Biochemist: The target is a DUF5333 family protein from an unclassified Shimia: MKLRFVFAVGLGVVSIGSPALAQSKYDVFVGQYMAAAHVVTNCDEFTVSSAQEAGTIAKTQEGLRRQKVLKSLFYGKTAWLNAQGDSTLSERGVDPKNTKKICRFGRAVVGTDDAIGRFLGKK

The starting nanobody is: QVQLQESGGGLVQAGGSLRLSCAASERLSSFGAVGWFRQGPGKEREFAAAILTSDGTTYYADSVKGRFTISRDNDKNTVYLQMNSLKPDDTAVYYCAAISKNAPMIGTSTEYYNYWGQGTQVTVSS

Modelled complex:
């Protein structure tokens, strides 16, 4: 059977196991940090860890290389970084454009060991 | 108010060197990062180099890597840009910029930088 759809534009057809479809542990971590940054952008009652503190958390809590996380945050394109944060919030059932839901989420997780909440503090 | 003051710009022949200084009105540890941007004639302001204040990690644009070195003196609240092997394409106004300590973003985008100096002209002649 010949597949005329070997290059199926718009289907995300890359073979199962393609690196382009899989999120690395680093991408997941960056998305969690960027989700916390997005909460702070939308909700004035919180603070967020500095990128440098996030690198320390990556090392101590996830066993990730601190410098690789910092490099990703520093050189990452803004649109890509924001998309990682938005995707991470969406996966938690939080519409990244809904300020009320974002703030409610922030209050639920601040001060906890939640994957996003660990980066948040109260003002 | 946070003030950043650049100095050390000037005219230099191609292949020459200059050292820029950026004196901050506050301790460097009050920032997350301090860096340099440049704007050539008719071009957008572009990232050149930065240093993180927590551990001194440095980042460079590909166009300057190997020729420029960013460094700091915490006692003088000053960041330096040593520019070697200068080329006519390095001609630009050089701006010191800093990211607030509590800012969530670090990077190469001008929008991440909360504080800016007035700029110092570097002109590299053929």
């Amino acid at each position: 059977m010949k597949l005329r759809f070997v290059f199926a534009v718009g289907l995300g057809v890359v073979s199962i196991g393609s690196p382009a479809l899989a999120q690395s542990k680093y991408d997941v971590f960056v998305g969690q940090y960027m989700a916390a940054a997005h909460v702070v952008t939308n909700c004035d009652e919180f603070t967020v860890s500095s990128a440098q503190e996030a690198g320390t958390i990556a090392k101590t809590q996830e066993g990730l290389r601190r410098q690789k996380v910092l490099k990703s945050l520093f050189y990452g394109k803004t649109a890509w970084l924001n998309a990682q944060g938005d995707s991470t919030l969406s996966e938690r059932g939080v519409d990244p454009k809904n300020t009320k839901k974002i703030c409610r989420f922030g209050r639920a997780v601040v001060g906890t060991d939640d994957a996003i909440g660990r980066f948040l503090g109260k003002k | 108010q946070v003030q950043l003051q650049e100095s050390g710009g000037g005219l230099v022949q191609a292949g020459g060197s200059l050292r820029l200084s950026c004196a901050a009105s506050e301790r460097l540890s009050s920032f997350g990062a301090v860096g340099w941007f440049r704007q050539g004639p008719g071009k957008e302001r572009e990232f050149a180099a930065a240093i993180l204040t927590s551990d001194g990690t440095t980042y460079y644009a590909d166009s300057v890597k190997g020729r420029f070195t960013i460094s700091r003196d915490n006692d003088k609240n000053t960041v330096y840009l040593q520019m070697n092997s200068l080329k006519p394409d390095d001609t630009a106004v050089y701006y010191c910029a800093a990211i607030s300590k509590n800012a969530p973003m670090i990077g190469t985008s001008t929008e991440y930088y909360n504080y800016w100096g007035q700029g110092t002209q570097v002109t590299v002649s053929s």

Structural biologist: Every structure and effect on binding here is a computed estimate, presumably reasonable but not measured.

Biochemist: In the binder, CDR2's T57 hydrogen-bonds to target Q67. In CDR3, P104 contacts target Y33, A37 and V48, while M105 rests against target M34. Would I regret ordering T57S+P104F+M105V?

Structural biologist: Probably; predicted binding gets worse. F104 keeps proline's contacts and binder Y59 gains target K71, but S57 only grazes Q67 and V105 has no stable partner. The shorter side chains at 57 and 105 may be responsible.

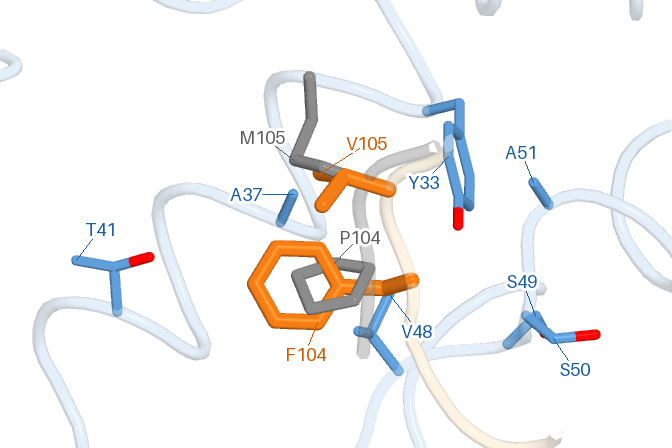
P104F+M105V near target Y33, A37 and V48, with old side chains gray, new ones orange and target residues blue. Only one of the repeated predictions is pictured each time, with dashes for its possible hydrogen bonds; some don't hold up in repeat predictions, and the text doesn't count them.

Biochemist: Binder Y59 in CDR2 lies against target F74 and Y75, and E111 in CDR3 brushes target T78. Is Y59L+E111H a gain or a loss?

Structural biologist: Seemingly a large loss, with no reliable binding pose predicted. Leucine may be a poor substitute for a broad ring against two aromatics, though E111H could contribute.

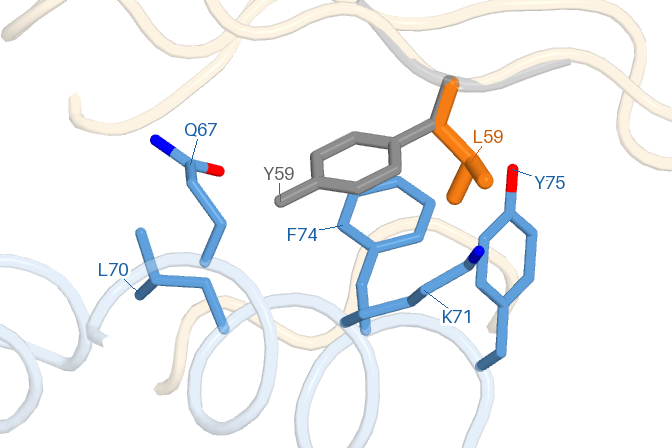
Y59L laid onto the parent's pose, beside target K71, F74 and Y75.

Biochemist: Binder P104 sits against target A37 and V48, and nearby I106 against target A51 and F74. Does the nanobody attach better after P104N+I106L?

Structural biologist: No, it is predicted to attach far less well, and cannot be placed with confidence. Asparagine may be too polar for that patch, or leucine's different branching may fit badly.

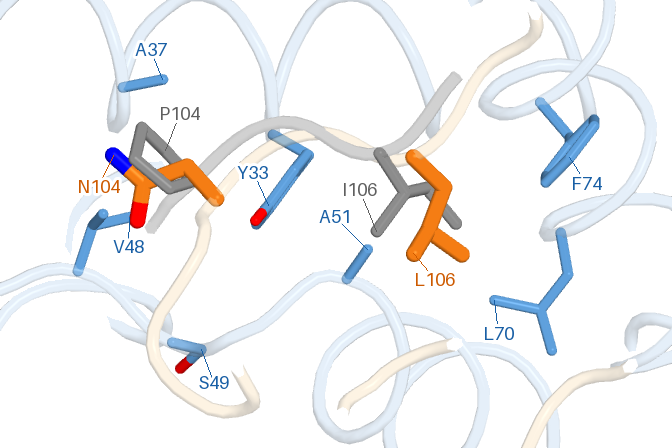
P104N+I106L with target Y33, A37, V48, A51 and F74.

Biochemist: Binder L52 in CDR2 leans on target Q52, while N102 in CDR3 has no lasting contact. I need something at least as good as the parent sequence. Does L52Y+N102D clear that bar?

Structural biologist: No, the prediction falls far short and offers no dependable pose. Tyrosine could be too bulky there, but I cannot separate that from the new charge at 102.

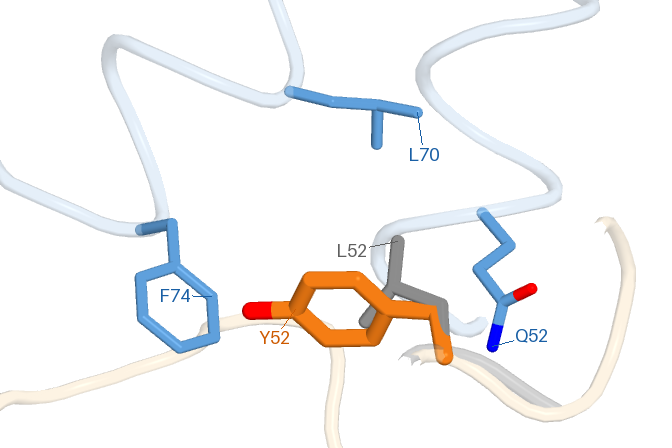
L52Y laid onto the parent's pose, near target Q52, L70 and F74.

Biochemist: Binder T57 hydrogen-bonds to target Q67, and Y59 covers target F74 and Y75. Could T57I+Y59F boost affinity?

Structural biologist: Yes, a boost is predicted, and this becomes the parent sequence. I57 trades the hydrogen bond for packing against Q67, while F59 keeps both aromatic partners and adds target K71. Both mutations remove a hydroxyl, so this surface may prefer nonpolar contact, which the carbon stems of glutamine and lysine can provide.

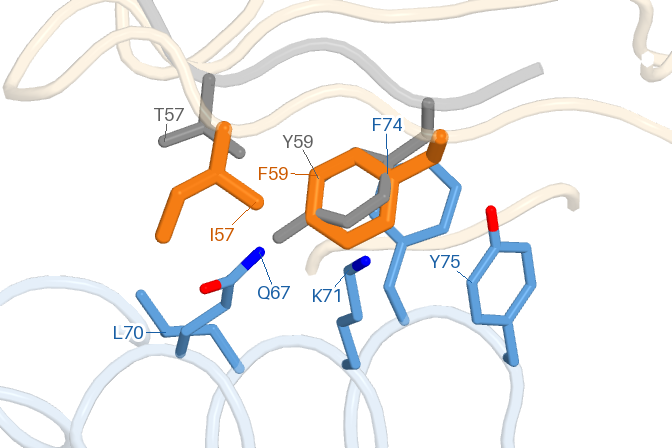
T57I+Y59F with target Q67, K71, F74 and Y75.

Biochemist: In the binder's CDR3, M105 meets target M34, and Y112 now just grazes target T78. Is binding enhanced by M105G+Y112F?

Structural biologist: No, predicted binding is diminished. Neither new residue holds a steady contact. Glycine removes the packing against M34 and may loosen the loop, while phenylalanine has no hydroxyl to offer T78.

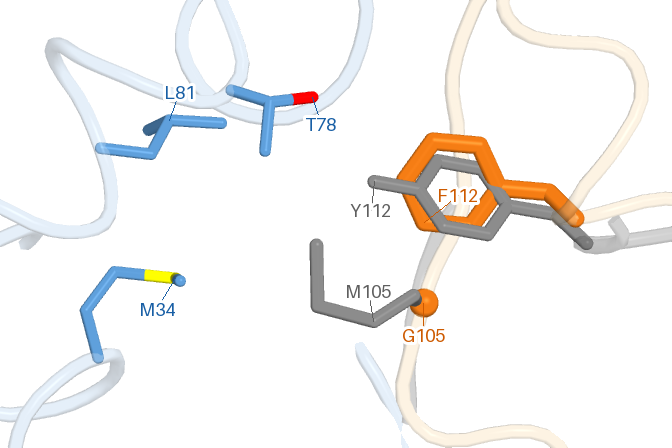
M105G+Y112F with target M34, T78 and L81.

Biochemist: Binder P104 touches target V48 and makes a backbone hydrogen bond to target Y33, and M105 still meets target M34. Is P104F+M105R an order I'd regret?

Structural biologist: No, it improves predicted binding, and both mutations are carried forward. F104 keeps those contacts and adds target A37, R105 hydrogen-bonds to target N82, and binder S54 gains a backbone bond to target Q52. F104 also appears in the losing variant with V105, so arginine's long polar reach may matter, although the backgrounds differ.

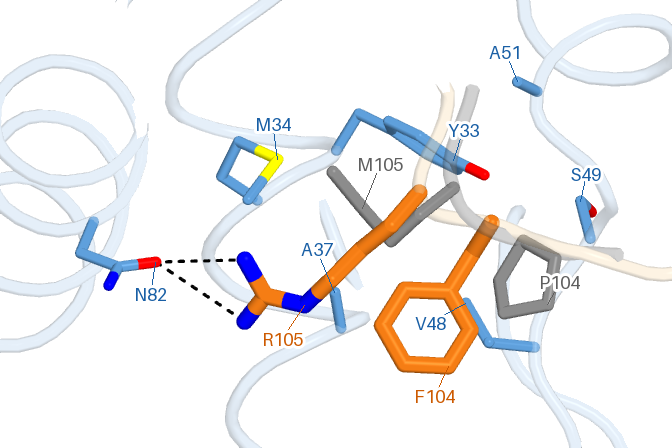
P104F+M105R with target Y33, M34, A37, V48 and N82.

Biochemist: Binder R105 and Y112 now hydrogen-bond to target N82 and T78, respectively. In your view, is R105H+Y112Q a gain or a loss?

Structural biologist: A loss, as modelled. Both positions lose steady contact, and binder F104 loses its backbone bond to target Y33. Histidine and glutamine can form hydrogen bonds, but may be too short to do so here.

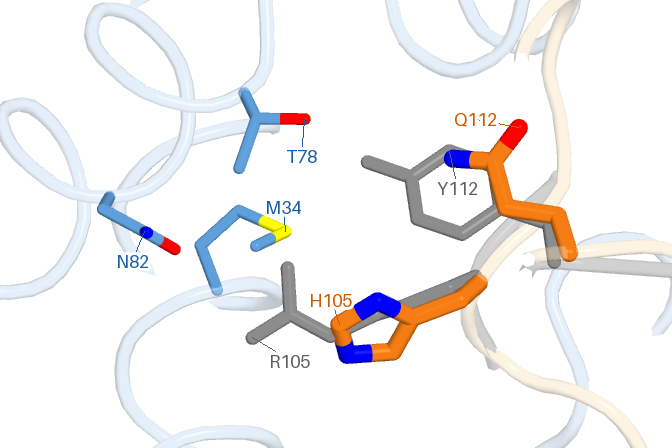
R105H+Y112Q with target M34, T78 and N82.

Biochemist: Binder F59 lies against target K71, F74 and Y75, and I106 against target A51, L73 and F74. Is attachment better after F59L+I106H?

Structural biologist: No, it is expected to be far weaker, and no trustworthy pose emerges. Losing a ring on one side of F74 and adding polarity on another plausibly disrupts a hydrophobic core. Both variants with L59 fare very badly, though neither isolates it.

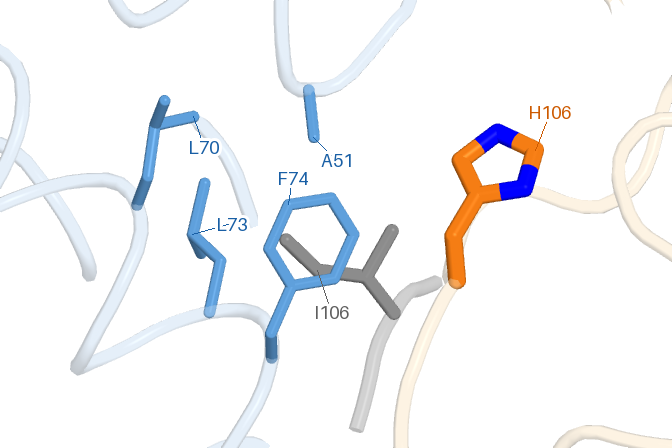
I106H with target A51, L70, L73 and F74.

Biochemist: Binder G32 in CDR1 makes a backbone bond to target Q52, D55 in CDR2 forms a salt bridge with target R66, and F59 covers target K71, F74 and Y75. Does G32L+D55G+F59Y at least match the parent sequence?

Structural biologist: No, its predicted binding falls short. L32 rests against Q52 in place of the bond, and Y59 keeps the ring's partners. G55 loses the salt bridge, and binder S54 loses bonds to Q52 and R66. I suspect that thinned polar network.

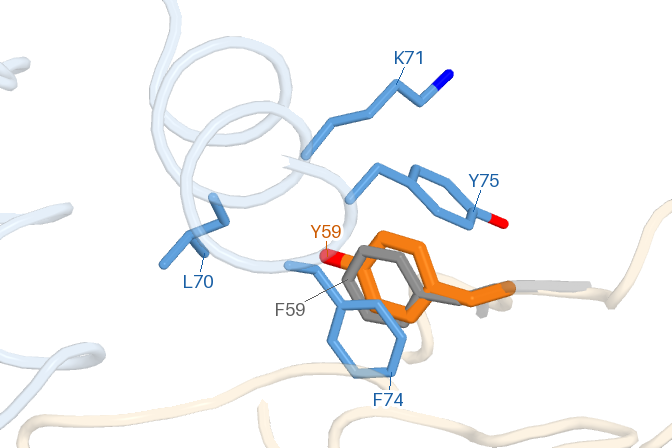
F59Y with target L70, K71, F74 and Y75.

Biochemist: Binder D55 pairs with target R66, and T108 in CDR3 sits against target F74. Could D55N+T108N raise affinity?

Structural biologist: No, computed binding drops. Both asparagines make only glancing contact and binder S54 loses its bond to R66, although binder F59 and R105 pick up target L70 and M34. Aspartate's charge and threonine's methyl group may each be useful.

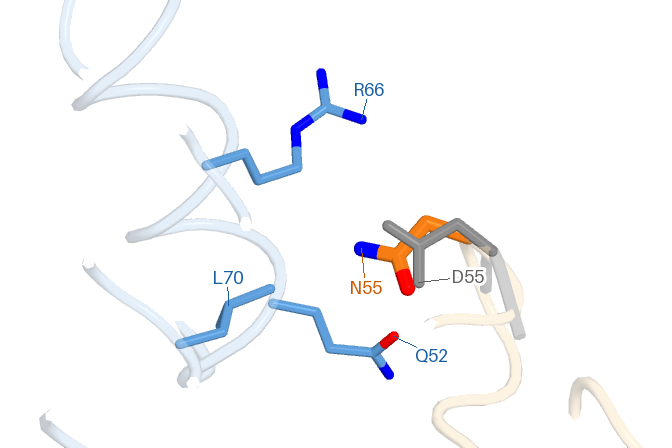
D55N with target Q52, R66 and L70.

Biochemist: In the binder's CDR1, F31 skims target Q52 and A33 has no stable partner, while CDR3's Y112 hydrogen-bonds to target T78. Does F31A+A33I+Y112R enhance binding?

Structural biologist: Yes, predicted binding is enhanced, making this the parent sequence. I33 reaches target F74, R112 keeps the T78 bond, and A31 makes no steady contact. Binder F104 adds target V40 and binder L52 shifts from target L70 to Q52, while binder G32 and S54 lose their backbone bonds to Q52. Fuller packing around F74 may outweigh those losses, but no mutation can be credited alone.

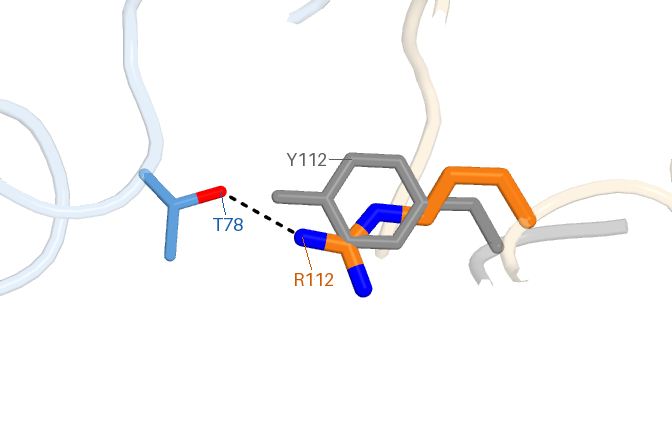
Y112R beside target T78.

Biochemist: Binder A103 in CDR3 bonds backbone to backbone with target A51, and R112 bonds to target T78. Would I be sorry to order A103H+R112T?

Structural biologist: Probably; modelled binding worsens. H103 preserves the backbone bond, but T112 loses contact and binder F104 slips off target V40. Threonine is presumably too short, and a new bond from binder R105 to T78 apparently does not compensate.

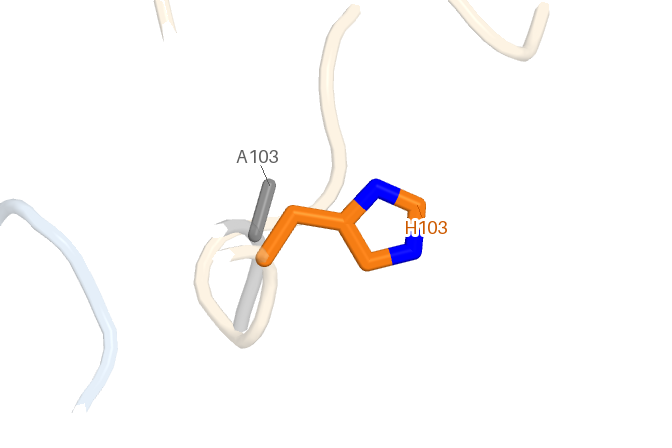
A103H, with no target residue close enough to be drawn.

Biochemist: Binder L52 touches target Q52, and F59 spans target K71, F74 and Y75. Would you call L52N+F59I a gain or a loss?

Structural biologist: A large predicted loss, without a credible pose to inspect. It fits a need for an aromatic ring at 59, though the change at 52 may also hurt.

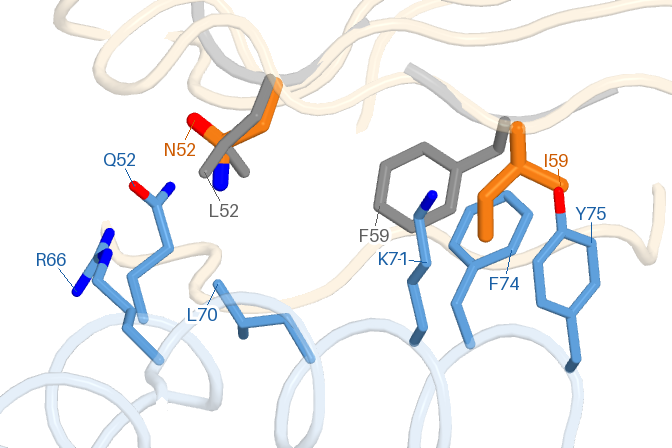
L52N+F59I laid onto the parent's pose, near target Q52, K71, F74 and Y75.

Biochemist: Binder I33 contacts target F74, and L52 contacts target Q52. Does the nanobody hold on better after I33L+L52E?

Structural biologist: No, about as before in the prediction, so the parent sequence stays. L33 still meets F74. E52 hydrogen-bonds to Q52, lies against it and target L70, and forms a salt bridge with target R66. Binder G32 and T53 gain bonds to Q52 as S54 loses one. The cost of stripping water from glutamate may cancel the added contacts.

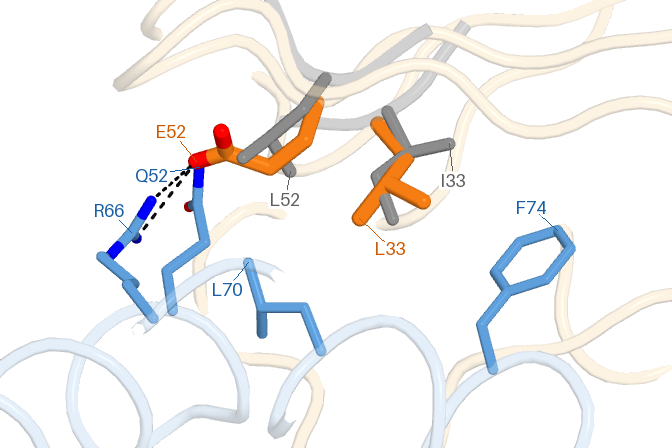
I33L+L52E with target Q52, R66, L70 and F74.

Biochemist: Binder I57 rests on target Q67, while G107 brushes target F74 and T108 presses against it. Is I57Q+G107P+T108N at least as good as the parent sequence?

Structural biologist: No, it is predicted to fall far short, with no convincing placement. Proline may distort CDR3 beside F74, but the two polar substitutions could also weaken packing.

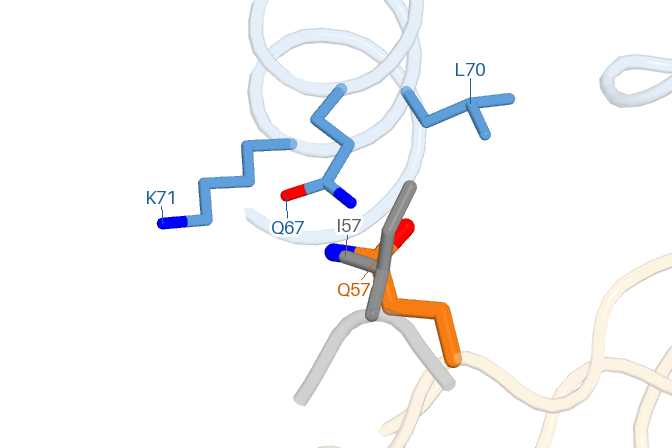
I57Q with target Q67, L70 and K71.

Biochemist: Which design comes out best overall?

Structural biologist: The one carrying F31A+A33I+T57I+Y59F+P104F+M105R+Y112R, which has a confidently modelled interface and far better predicted binding than the start: QVQLQESGGGLVQAGGSLRLSCAASERLSSAGIVGWFRQGPGKEREFAAAILTSDGITFYADSVKGRFTISRDNDKNTVYLQMNSLKPDDTAVYYCAAISKNAFRIGTSTERYNYWGQGTQVTVSS

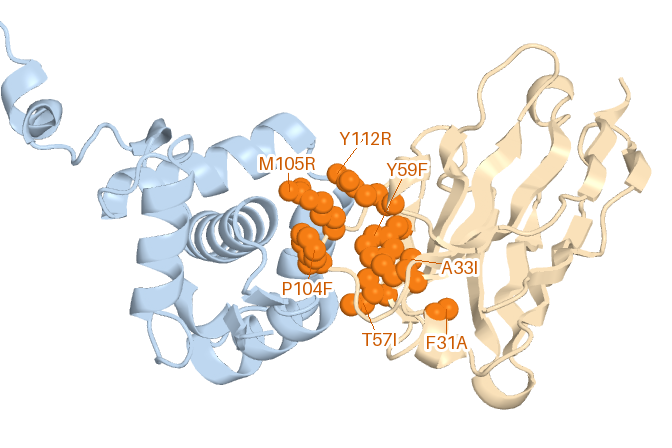
The whole final complex, with the target pale blue, the binder pale orange and side chains that differ from the start as orange spheres.

Biochemist: What does this target want from a binder?

Structural biologist: The predictions favor a hydrophobic enclosure around target F74, built from binder I33, F47, A50, F59, I106 and T108. Position 59 appears to need an aromatic ring, while 33 seems to accept isoleucine or leucine. Binder I57 adds nonpolar contact with target Q67, and F104 covers target A37, V40 and V48.

Around that core, they favor a negative charge at binder 55 facing target R66, a small hydrogen-bonding residue at 54 for target Q52, and a long donor at 112 for target T78. Arginine is favored at 105, though its bond to target N82 is not a steady feature of the final complex. Backbone bonds link binder 60, 103 and 104 to target Y75, A51 and Y33.

Because the mutations come in groups, individual roles remain inferences. Still, the predictions argue against aliphatic residues at binder 59, tyrosine or asparagine at 52, neutralizing 55, shortening 105 or 112, and disturbing the stretch from I106 to T108 that lies against target F74.